Researcher: The target is a peptidase from Pseudomonadota, possibly a single domain of it, and the binder is a 90-residue minibinder.

Target: MLCGAGPAPADEDHLQARALVEAGVILPLERILDQVAAEHPGRVLEVEFEREQGRYVYEIELVDDRGRVWELEYDAENAKLLEKERED

Starting design: EEEEEEEGSERLRRRRRKREAMLRKIKELSPELAERIIRMEERSNIDLGVVSRFYYKQFFGDDDDDDDDERIKEFVDYFNRFLDRLEAAQ

Structure prediction before any mutation:
Amino acid sequence: MLCGAGPAPADEDHLQARALVEAGVILPLERILDQVAAEHPGRVLEVEFEREQGRYVYEIELVDDRGRVWELEYDAENAKLLEKERED
Amino acid sequence: EEEEEEEGSERLRRRRRKREAMLRKIKELSPELAERIIRMEERSNIDLGVVSRFYYKQFFGDDDDDDDDERIKEFVDYFNRFLDRLEAAQ
Repeated sequence: MLCGAGPAPADEDHLQARALVEAGVILPLERILDQVAAEHPGRVLEVEFEREQGRYVYEIELVDDRGRVWELEYDAENAKLLEKERED
Repeated sequence: EEEEEEEGSERLRRRRRKREAMLRKIKELSPELAERIIRMEERSNIDLGVVSRFYYKQFFGDDDDDDDDERIKEFVDYFNRFLDRLEAAQ
């Protein structure tokens, strides 16, 4: 009947991370935020949730104590940092 | 030069204004939830303004389509469960 592909169809801009958390597919946001705080001191500005190349990702925008703005990408399934880029 | 420091500061001021706007929206949906968020934010290292905007967008999208009573209840219940987990982890 329905395809068994992930719950993130291309038609929906805002993936429902809550449903994936409840299904046990990804980690909840607070687990990701704990990891971010441990690895990157600063203040979180925004959080986005996306599917990239078959992978679920939390994207975190953060300002550090020197005022530099960073974008972090965390694997939503295991909380590992995938990418860190300077935004400004 | 201080351009980097000024941009970070502007982003933080914008974040504060977004927090205030989101709390006003949440008060309209559930005054009790808004009050709980305010109290927990005073004791938490997590910026609940950022979390509130994230979950609000999860439930209502970018259009701020928050006039469905069933979805409002789901949002409030989910956020309260999130706050329960956060409180227990302290």

How does the binder sit?

Modeller: Every structure and outcome here is a model's prediction, unverified by measurement. Binder helix 1 reaches target Arg43, Leu45 and Glu61. Helix 3 lies along the target strand from Val44 to Phe49, with binder Phe54 among target Ala17, Leu29, Val47, Glu48 and Phe49. Helix 4 meets target Arg18, Glu22 and Glu30. This design is the first parent, and only a mutant that improves on the parent replaces it.

Researcher: Does E7M/F59L/Y78F do anything to binding at all?

Modeller: Yes, it is predicted to weaken it greatly. Binder position 78, in helix 4, loses its hydroxyl and its contact with target Glu22. Leu59 only brushes target Arg18, where phenylalanine rested, and Met7 gives up a marginal contact. The binder shifts, breaking helix 1 salt bridges.

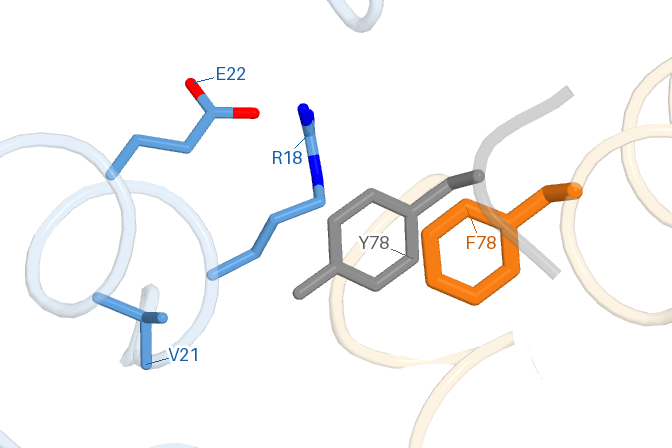
Y78F near target Arg18, Val21 and Glu22, with the old side chain gray, the new one orange and target residues blue. Here and below, any dashes link polar atoms that lie close in one sampled model; only those that persist from model to model count as bonds in the text.

Researcher: Does V50A/R53M/F59Y strengthen binding to the target?

Modeller: No, predicted binding gets weaker. In helix 3, the small Ala50 loses valine's fit against target Val44, Glu46 and Val47. Met53 drops arginine's salt bridge to target Glu46 and hydrogen bond to the target backbone. Tyr59 keeps the contact with target Arg18, but the binder moves.

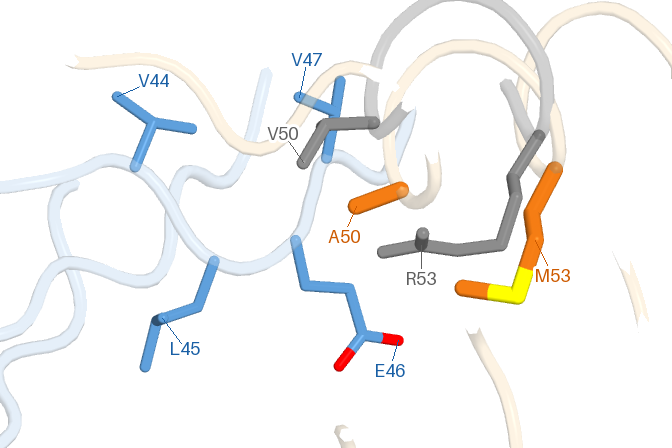
V50A/R53M beside target Val44, Leu45, Glu46 and Val47.

Researcher: Explain what R11K/F54W/Q58S does to binding.

Modeller: It impairs binding in the model. Binder Lys11 keeps the bridge to target Glu61 but loses target Val69. The larger Trp54 also reaches target His14 and Tyr58, while Ser58 trades hydrogen bonds to the backbone of target Leu15 and Ala17 for bonds to target Arg18. Wider contact need not mean better fit.

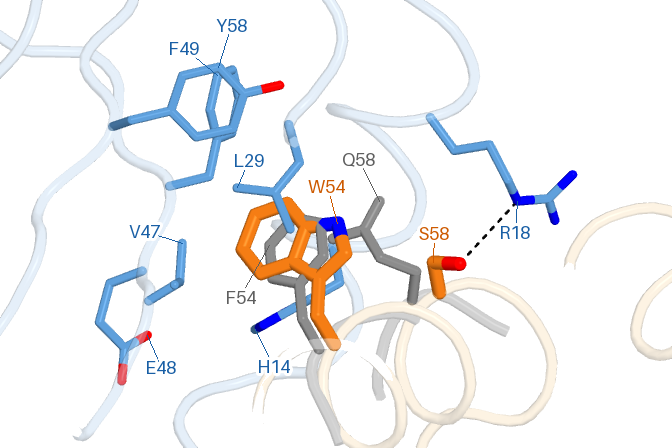
F54W/Q58S among target His14, Arg18, Leu29, Val47 and Phe49.

Researcher: Identify the impact of R15Q/F54N/F82K on binding strength.

Modeller: Predicted strength falls sharply. Of the phenylalanine's partners, binder Asn54 retains only target Leu29; a small amide probably suits this largely nonpolar pocket poorly. Gln15 removes a like-charge approach to target Arg43, and Lys82 turns packing against target Glu30 into a salt bridge, yet these don't compensate.

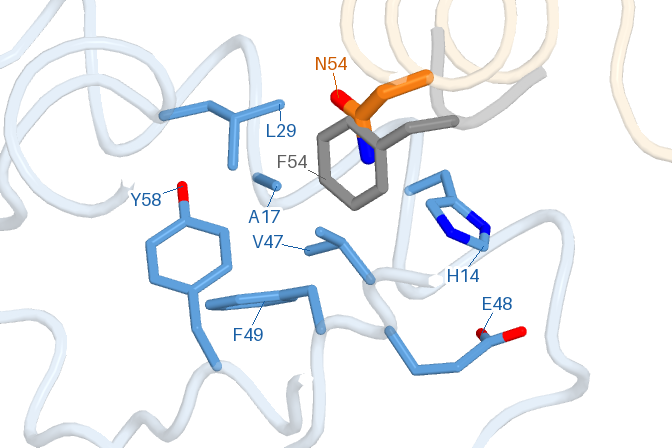
F54N among target Ala17, Leu29, Val47 and Phe49.

Researcher: Does E7Q/Y55E/K57E change binding at all?

Modeller: Yes, it is expected to weaken it considerably. In helix 3, Glu55 nearly loses the tyrosine's contact with target Leu29. Glu57 forfeits lysine's bridge to target Glu48, now a like charge. Gln7 sits free of the target, and the binder is displaced.

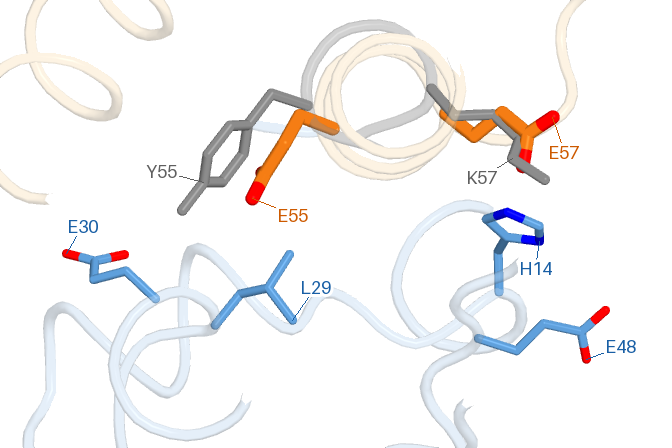
Y55E/K57E near target Leu29, Glu30 and Glu48.

Researcher: Does K18S/V50I/E74K strengthen binding?

Modeller: No, modelled binding gets much weaker. Binder Ile50 keeps target Glu46 but loses target Val44 and Val47, while Ser18 and Lys74 give up faint contacts. The binder repositions, and these local changes don't clearly explain so large a drop.

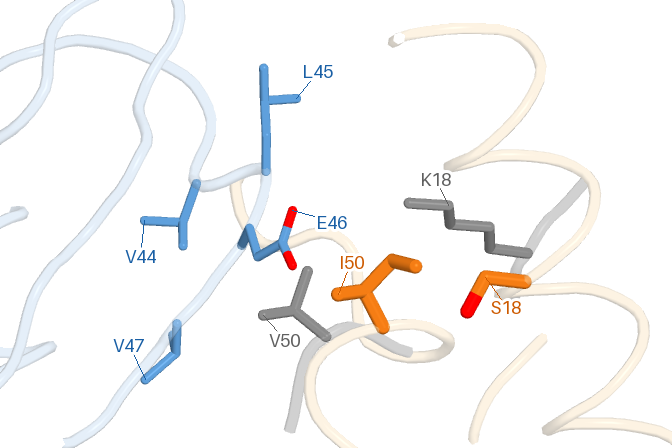
K18S/V50I near target Val44, Leu45, Glu46 and Val47.

Researcher: Explain what E7D/L12M/F54A does.

Modeller: It severely impairs predicted binding. Binder Ala54 reaches only target Val47, presumably leaving the pocket underfilled. In helix 1, Met12 loses leucine's contacts with target Arg43 and Val63, and Asp7 engages nothing. The binder settles differently.

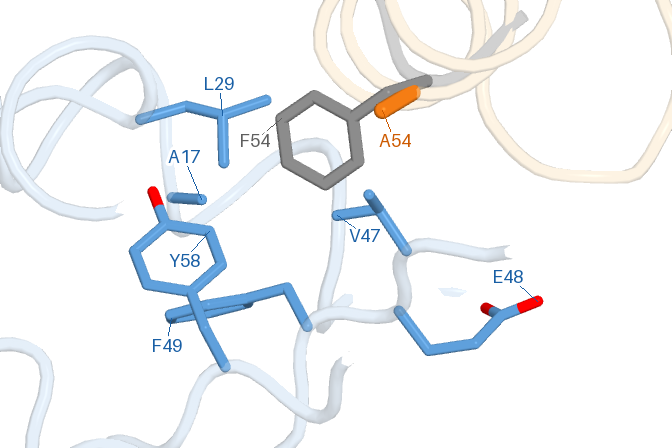
F54A among target Ala17, Leu29, Val47 and Phe49.

Researcher: What is the impact of F54Y/Y55R/R81K on binding strength?

Modeller: Computed strength decreases greatly. Binder Tyr54 gains target His14 and Tyr58 but loses target Ala17 and Glu48, so even an added hydroxyl may alter the ring's seating. Arg55 leaves target Leu29 to pair with target Glu30, and Lys81 loses the bridge to target Glu22.

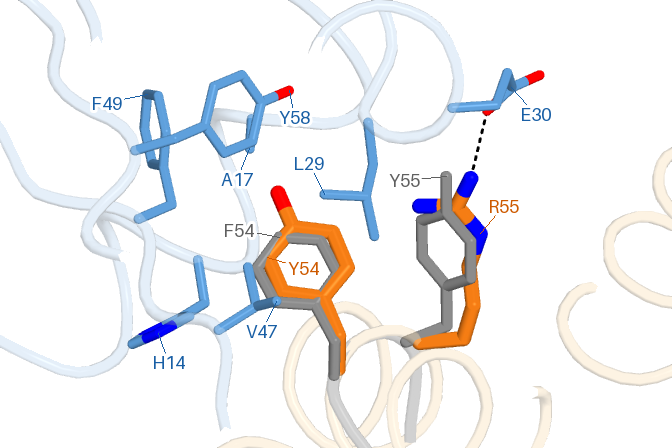
F54Y/Y55R near target His14, Ala17, Leu29, Glu30 and Phe49.

Researcher: Does E5M/R15K/Y78D do anything to binding?

Modeller: Yes, the prediction is that it weakens it. Binder Lys15 pairs with target Glu46 and Glu61, but gives up arginine's packing and its hydrogen bond to the backbone of target Val44. Asp78 only grazes target Arg18, which tyrosine lay against, and Met5 loses peripheral contacts.

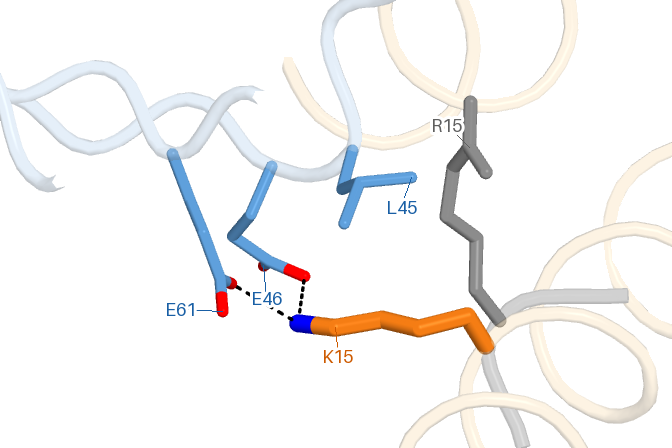
R15K near target Leu45, Glu46 and Glu61, with the old binder laid onto the new pose.

Researcher: Does D47L/V50F/Y55I strengthen binding?

Modeller: No, predicted binding is far weaker, and the model cannot place the binder reliably. In the parent, loop residue Asp47 skims target Val44, Val50 fits against the same strand, and Tyr55 covers target Leu29. A ring at 50 might crowd the strand, but that is conjecture.

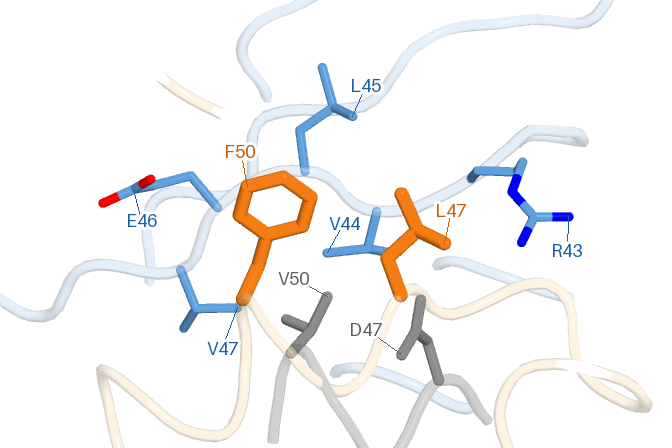
D47L/V50F beside the target strand from Arg43 to Val47.

Researcher: Explain what K18E/F54L/Y78T does to binding.

Modeller: It is predicted to impair it badly, with no dependable placement from which to read new contacts. The binder loses the rings that met the Phe54 pocket and target Arg18, and position 18 turns acidic near target Glu46.

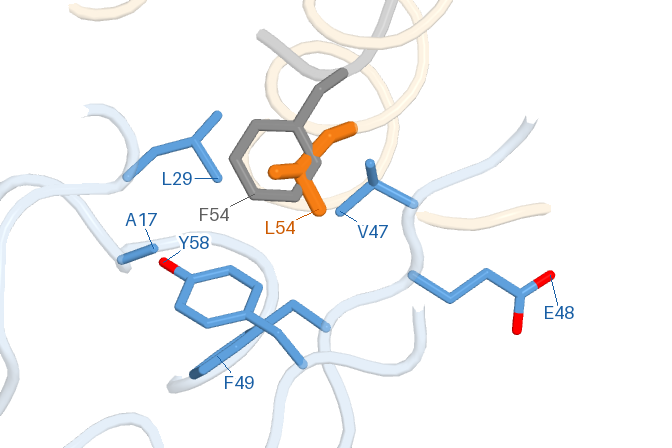
F54L with target Ala17, Leu29, Val47 and Phe49.

Researcher: Identify the impact of V50M/R53N/F59E.

Modeller: Predicted strength increases, making this mutant the parent. Binder Glu59 turns packing against target Arg18 into a salt bridge. Met50 retains only target Glu46, and Asn53 loses arginine's strand contacts. The binder shifts: Arg15 pairs with target Glu46 and Glu61, and Glu41 forms a backbone hydrogen bond with target Arg43. Charge pairing may help, but some losing mutants gain the same Arg15 bridges, and no substitution can be credited alone.

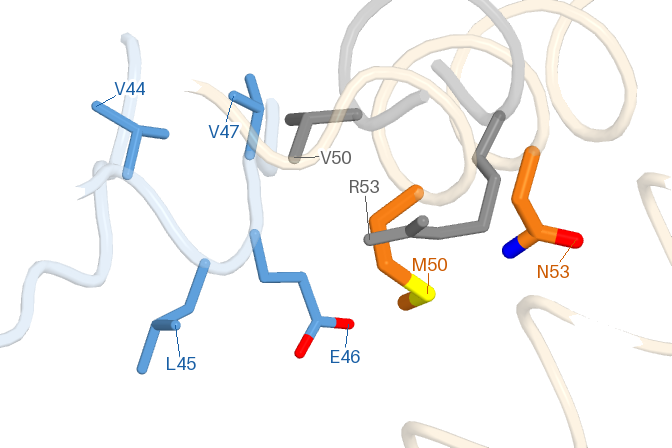
V50M/R53N beside target Val44, Leu45, Glu46 and Val47.

Researcher: Does E41D/F75Y/R85F affect binding at all?

Modeller: Yes, it greatly weakens it in the model. In helix 4, Phe85 rests against target Glu30 and Asp34 but loses arginine's bridge to the former; a ring probably suits this acidic patch poorly. Asp41, in helix 2, swaps the backbone bond to target Arg43 for a salt bridge, and Tyr75 newly brushes target Arg18.

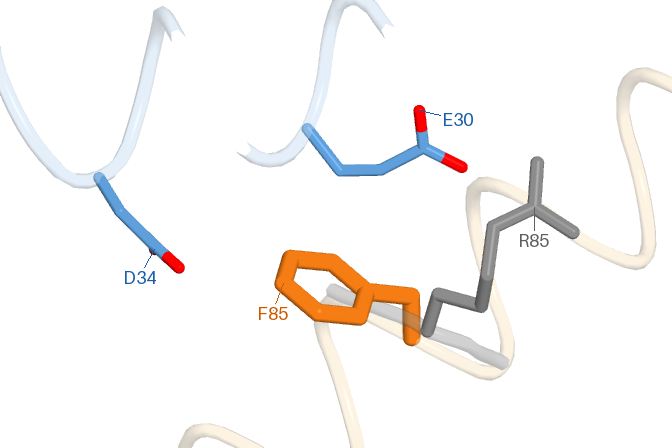
R85F beside target Glu30 and Asp34.

Researcher: Does R19H/N53R/A89Q strengthen binding?

Modeller: Yes, it is predicted to, and this becomes the parent. Where alanine made no contact, Gln89 in helix 4 lies against target Glu30 and hydrogen-bonds to its backbone. The restored Arg53 only skims target Glu46, and position 19 stays off the target. Binder Arg11 gains bridges to target Glu61 and Glu87, and Glu74 to target Arg18. Gln89 is a plausible contributor, though untested alone.

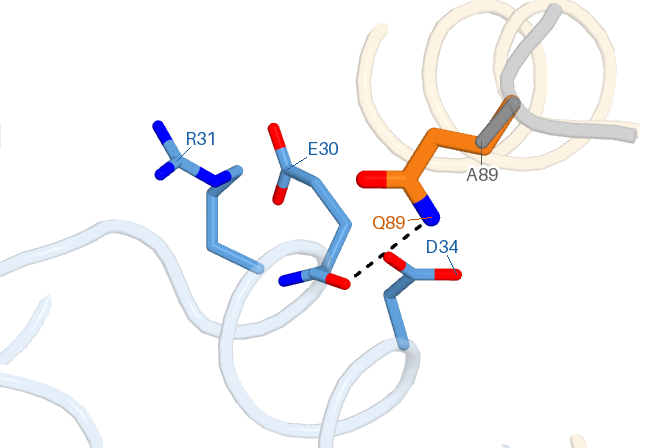
A89Q near target Glu30, Arg31 and Asp34.

Researcher: Explain what E41D/Q58V/D62P does.

Modeller: It strongly impairs modelled binding, leaving the binder's position uncertain. The parent's Gln58 hydrogen-bonds to the backbone of target Leu15 and Ala17, which a valine side chain cannot do. Asp41 alters a residue bonded to target Arg43, and Pro62 could constrain a loop at a position without target contact.

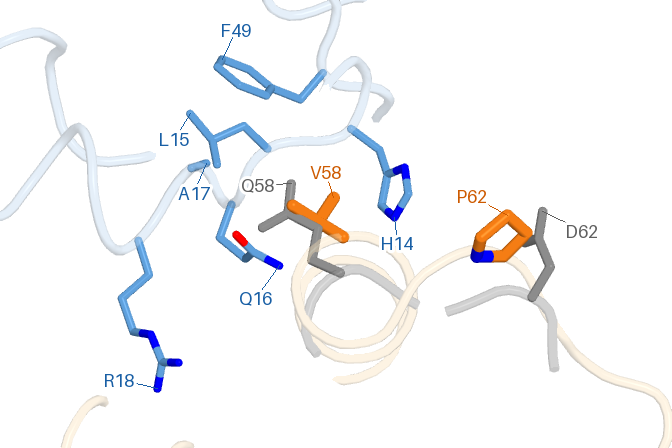
Q58V/D62P near target Leu15, Gln16, Ala17 and Arg18.

Researcher: What impact does D47A/Y55F/Y78Q have on binding strength?

Modeller: Expected strength drops steeply. Binder Ala47 keeps the backbone pairing with target Val44 but loses the bridge to target Arg43, and Glu41 lets go of that arginine too. Phe55 and Gln78 retain target Leu29 and Arg18, respectively. The loosened hold on the target strand may matter.

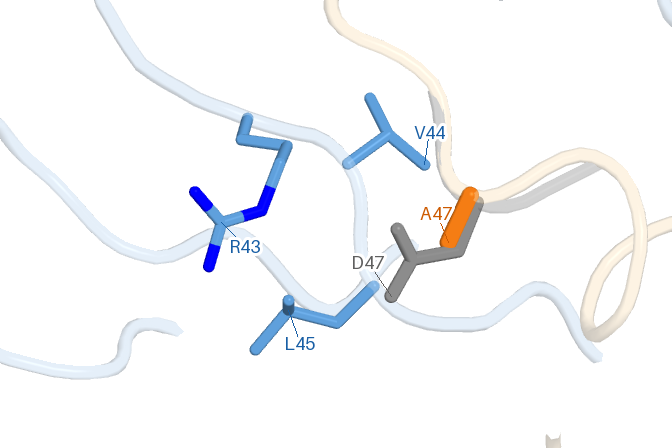
D47A beside target Arg43, Val44 and Leu45.

Researcher: Does E41D/M50A/Y55F do anything to binding?

Modeller: Yes, it weakens predicted binding. Binder Ala50 and Phe55 keep their predecessors' partners, target Glu46 and Leu29. Asp41 replaces the backbone bond to target Arg43 with a salt bridge, while binder Asp47 loses its own bridge there, so the acids may be competing.

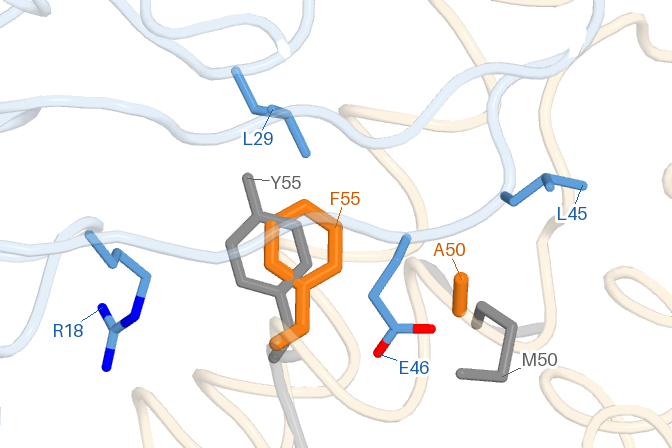
M50A/Y55F near target Leu29, Leu45 and Glu46.

Researcher: Does R11Y/Q58V/E74P strengthen binding?

Modeller: No, computed binding gets far weaker. Binder Val58 loses glutamine's hydrogen bonds and merely grazes the target from His14 to Arg18. Tyr11 hydrogen-bonds to target Glu61 but sacrifices arginine's salt bridges. Pro74 loses the bridge to target Arg18 and may disturb helix 4.

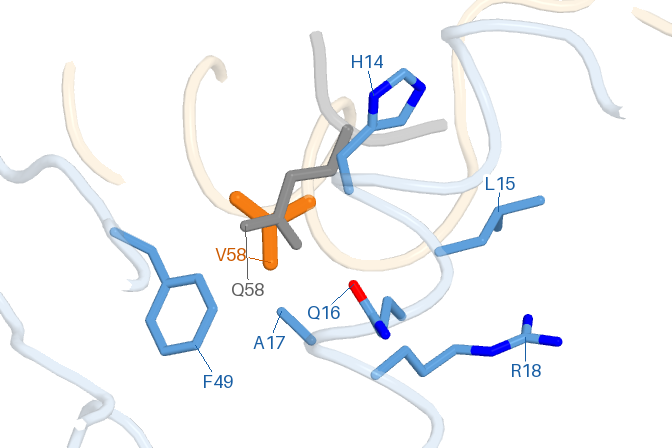
Q58V near target His14, Leu15, Gln16, Ala17 and Arg18.

Researcher: Explain what E41Y/V51Y/Y78W does to binding.

Modeller: It is predicted to impair it greatly, and no trustworthy complex emerges. The parent's Glu41 bonds to target Arg43, Val51 lightly meets target Leu29 and Val47, and Tyr78 lies against target Arg18. Each becomes bulkier, so crowding is possible but unconfirmed.

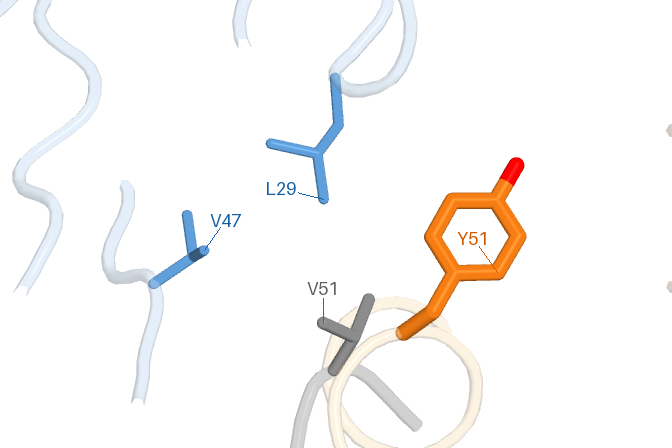
V51Y near target Leu29 and Val47.

Researcher: Which design comes out best?

Modeller: The one carrying R19H/V50M/F59E/A89Q relative to the start, with Arg53 restored. Its predicted binding is far better than the starting design's, and its interface is modelled confidently.

Final design: EEEEEEEGSERLRRRRRKHEAMLRKIKELSPELAERIIRMEERSNIDLGMVSRFYYKQEFGDDDDDDDDERIKEFVDYFNRFLDRLEAQQ

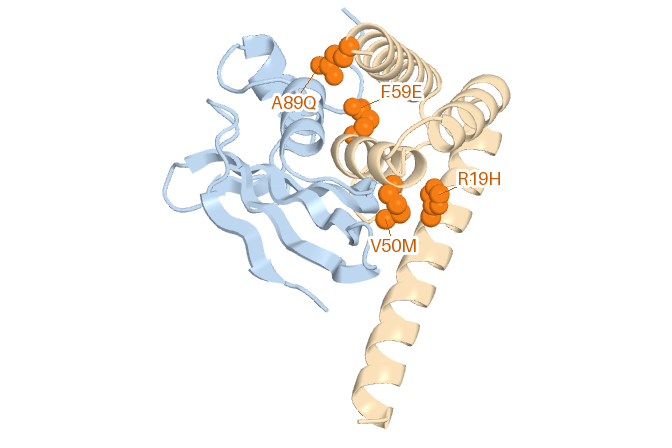
The final complex, with the target pale blue, the binder pale orange and side chains that differ from the start as orange spheres.

Researcher: What does this target want from a binder?

Modeller: Substitutions come in groups, so preferences at single positions are inferences. The predictions favor phenylalanine at binder position 54, in the pocket around target Leu29, Val47 and Phe49, with Tyr55 beside it and Gln58 bonding to the target backbone. Methionine is tolerated at 50, against target Glu46, and the binder loop from Ser44 to Asp47 makes backbone bonds with target Arg43 and Val44.

Around that core, they favor complementary charges: binder Arg11 and Arg15 toward target Glu61, Asp47 toward target Arg43, Glu74 toward target Arg18, and Arg85 toward target Glu30. Binder Glu41, Tyr78, Phe82 and Gln89 add hydrogen bonds or packing. Glu59 comes with an improvement, though its bridge is not among the final contacts.

They disfavor replacing binder Phe54, Tyr55, Gln58 or Tyr78, shortening Glu41, and putting rings at 50 or 51. A new salt bridge or a larger side chain often fails to make up for the contacts it displaces.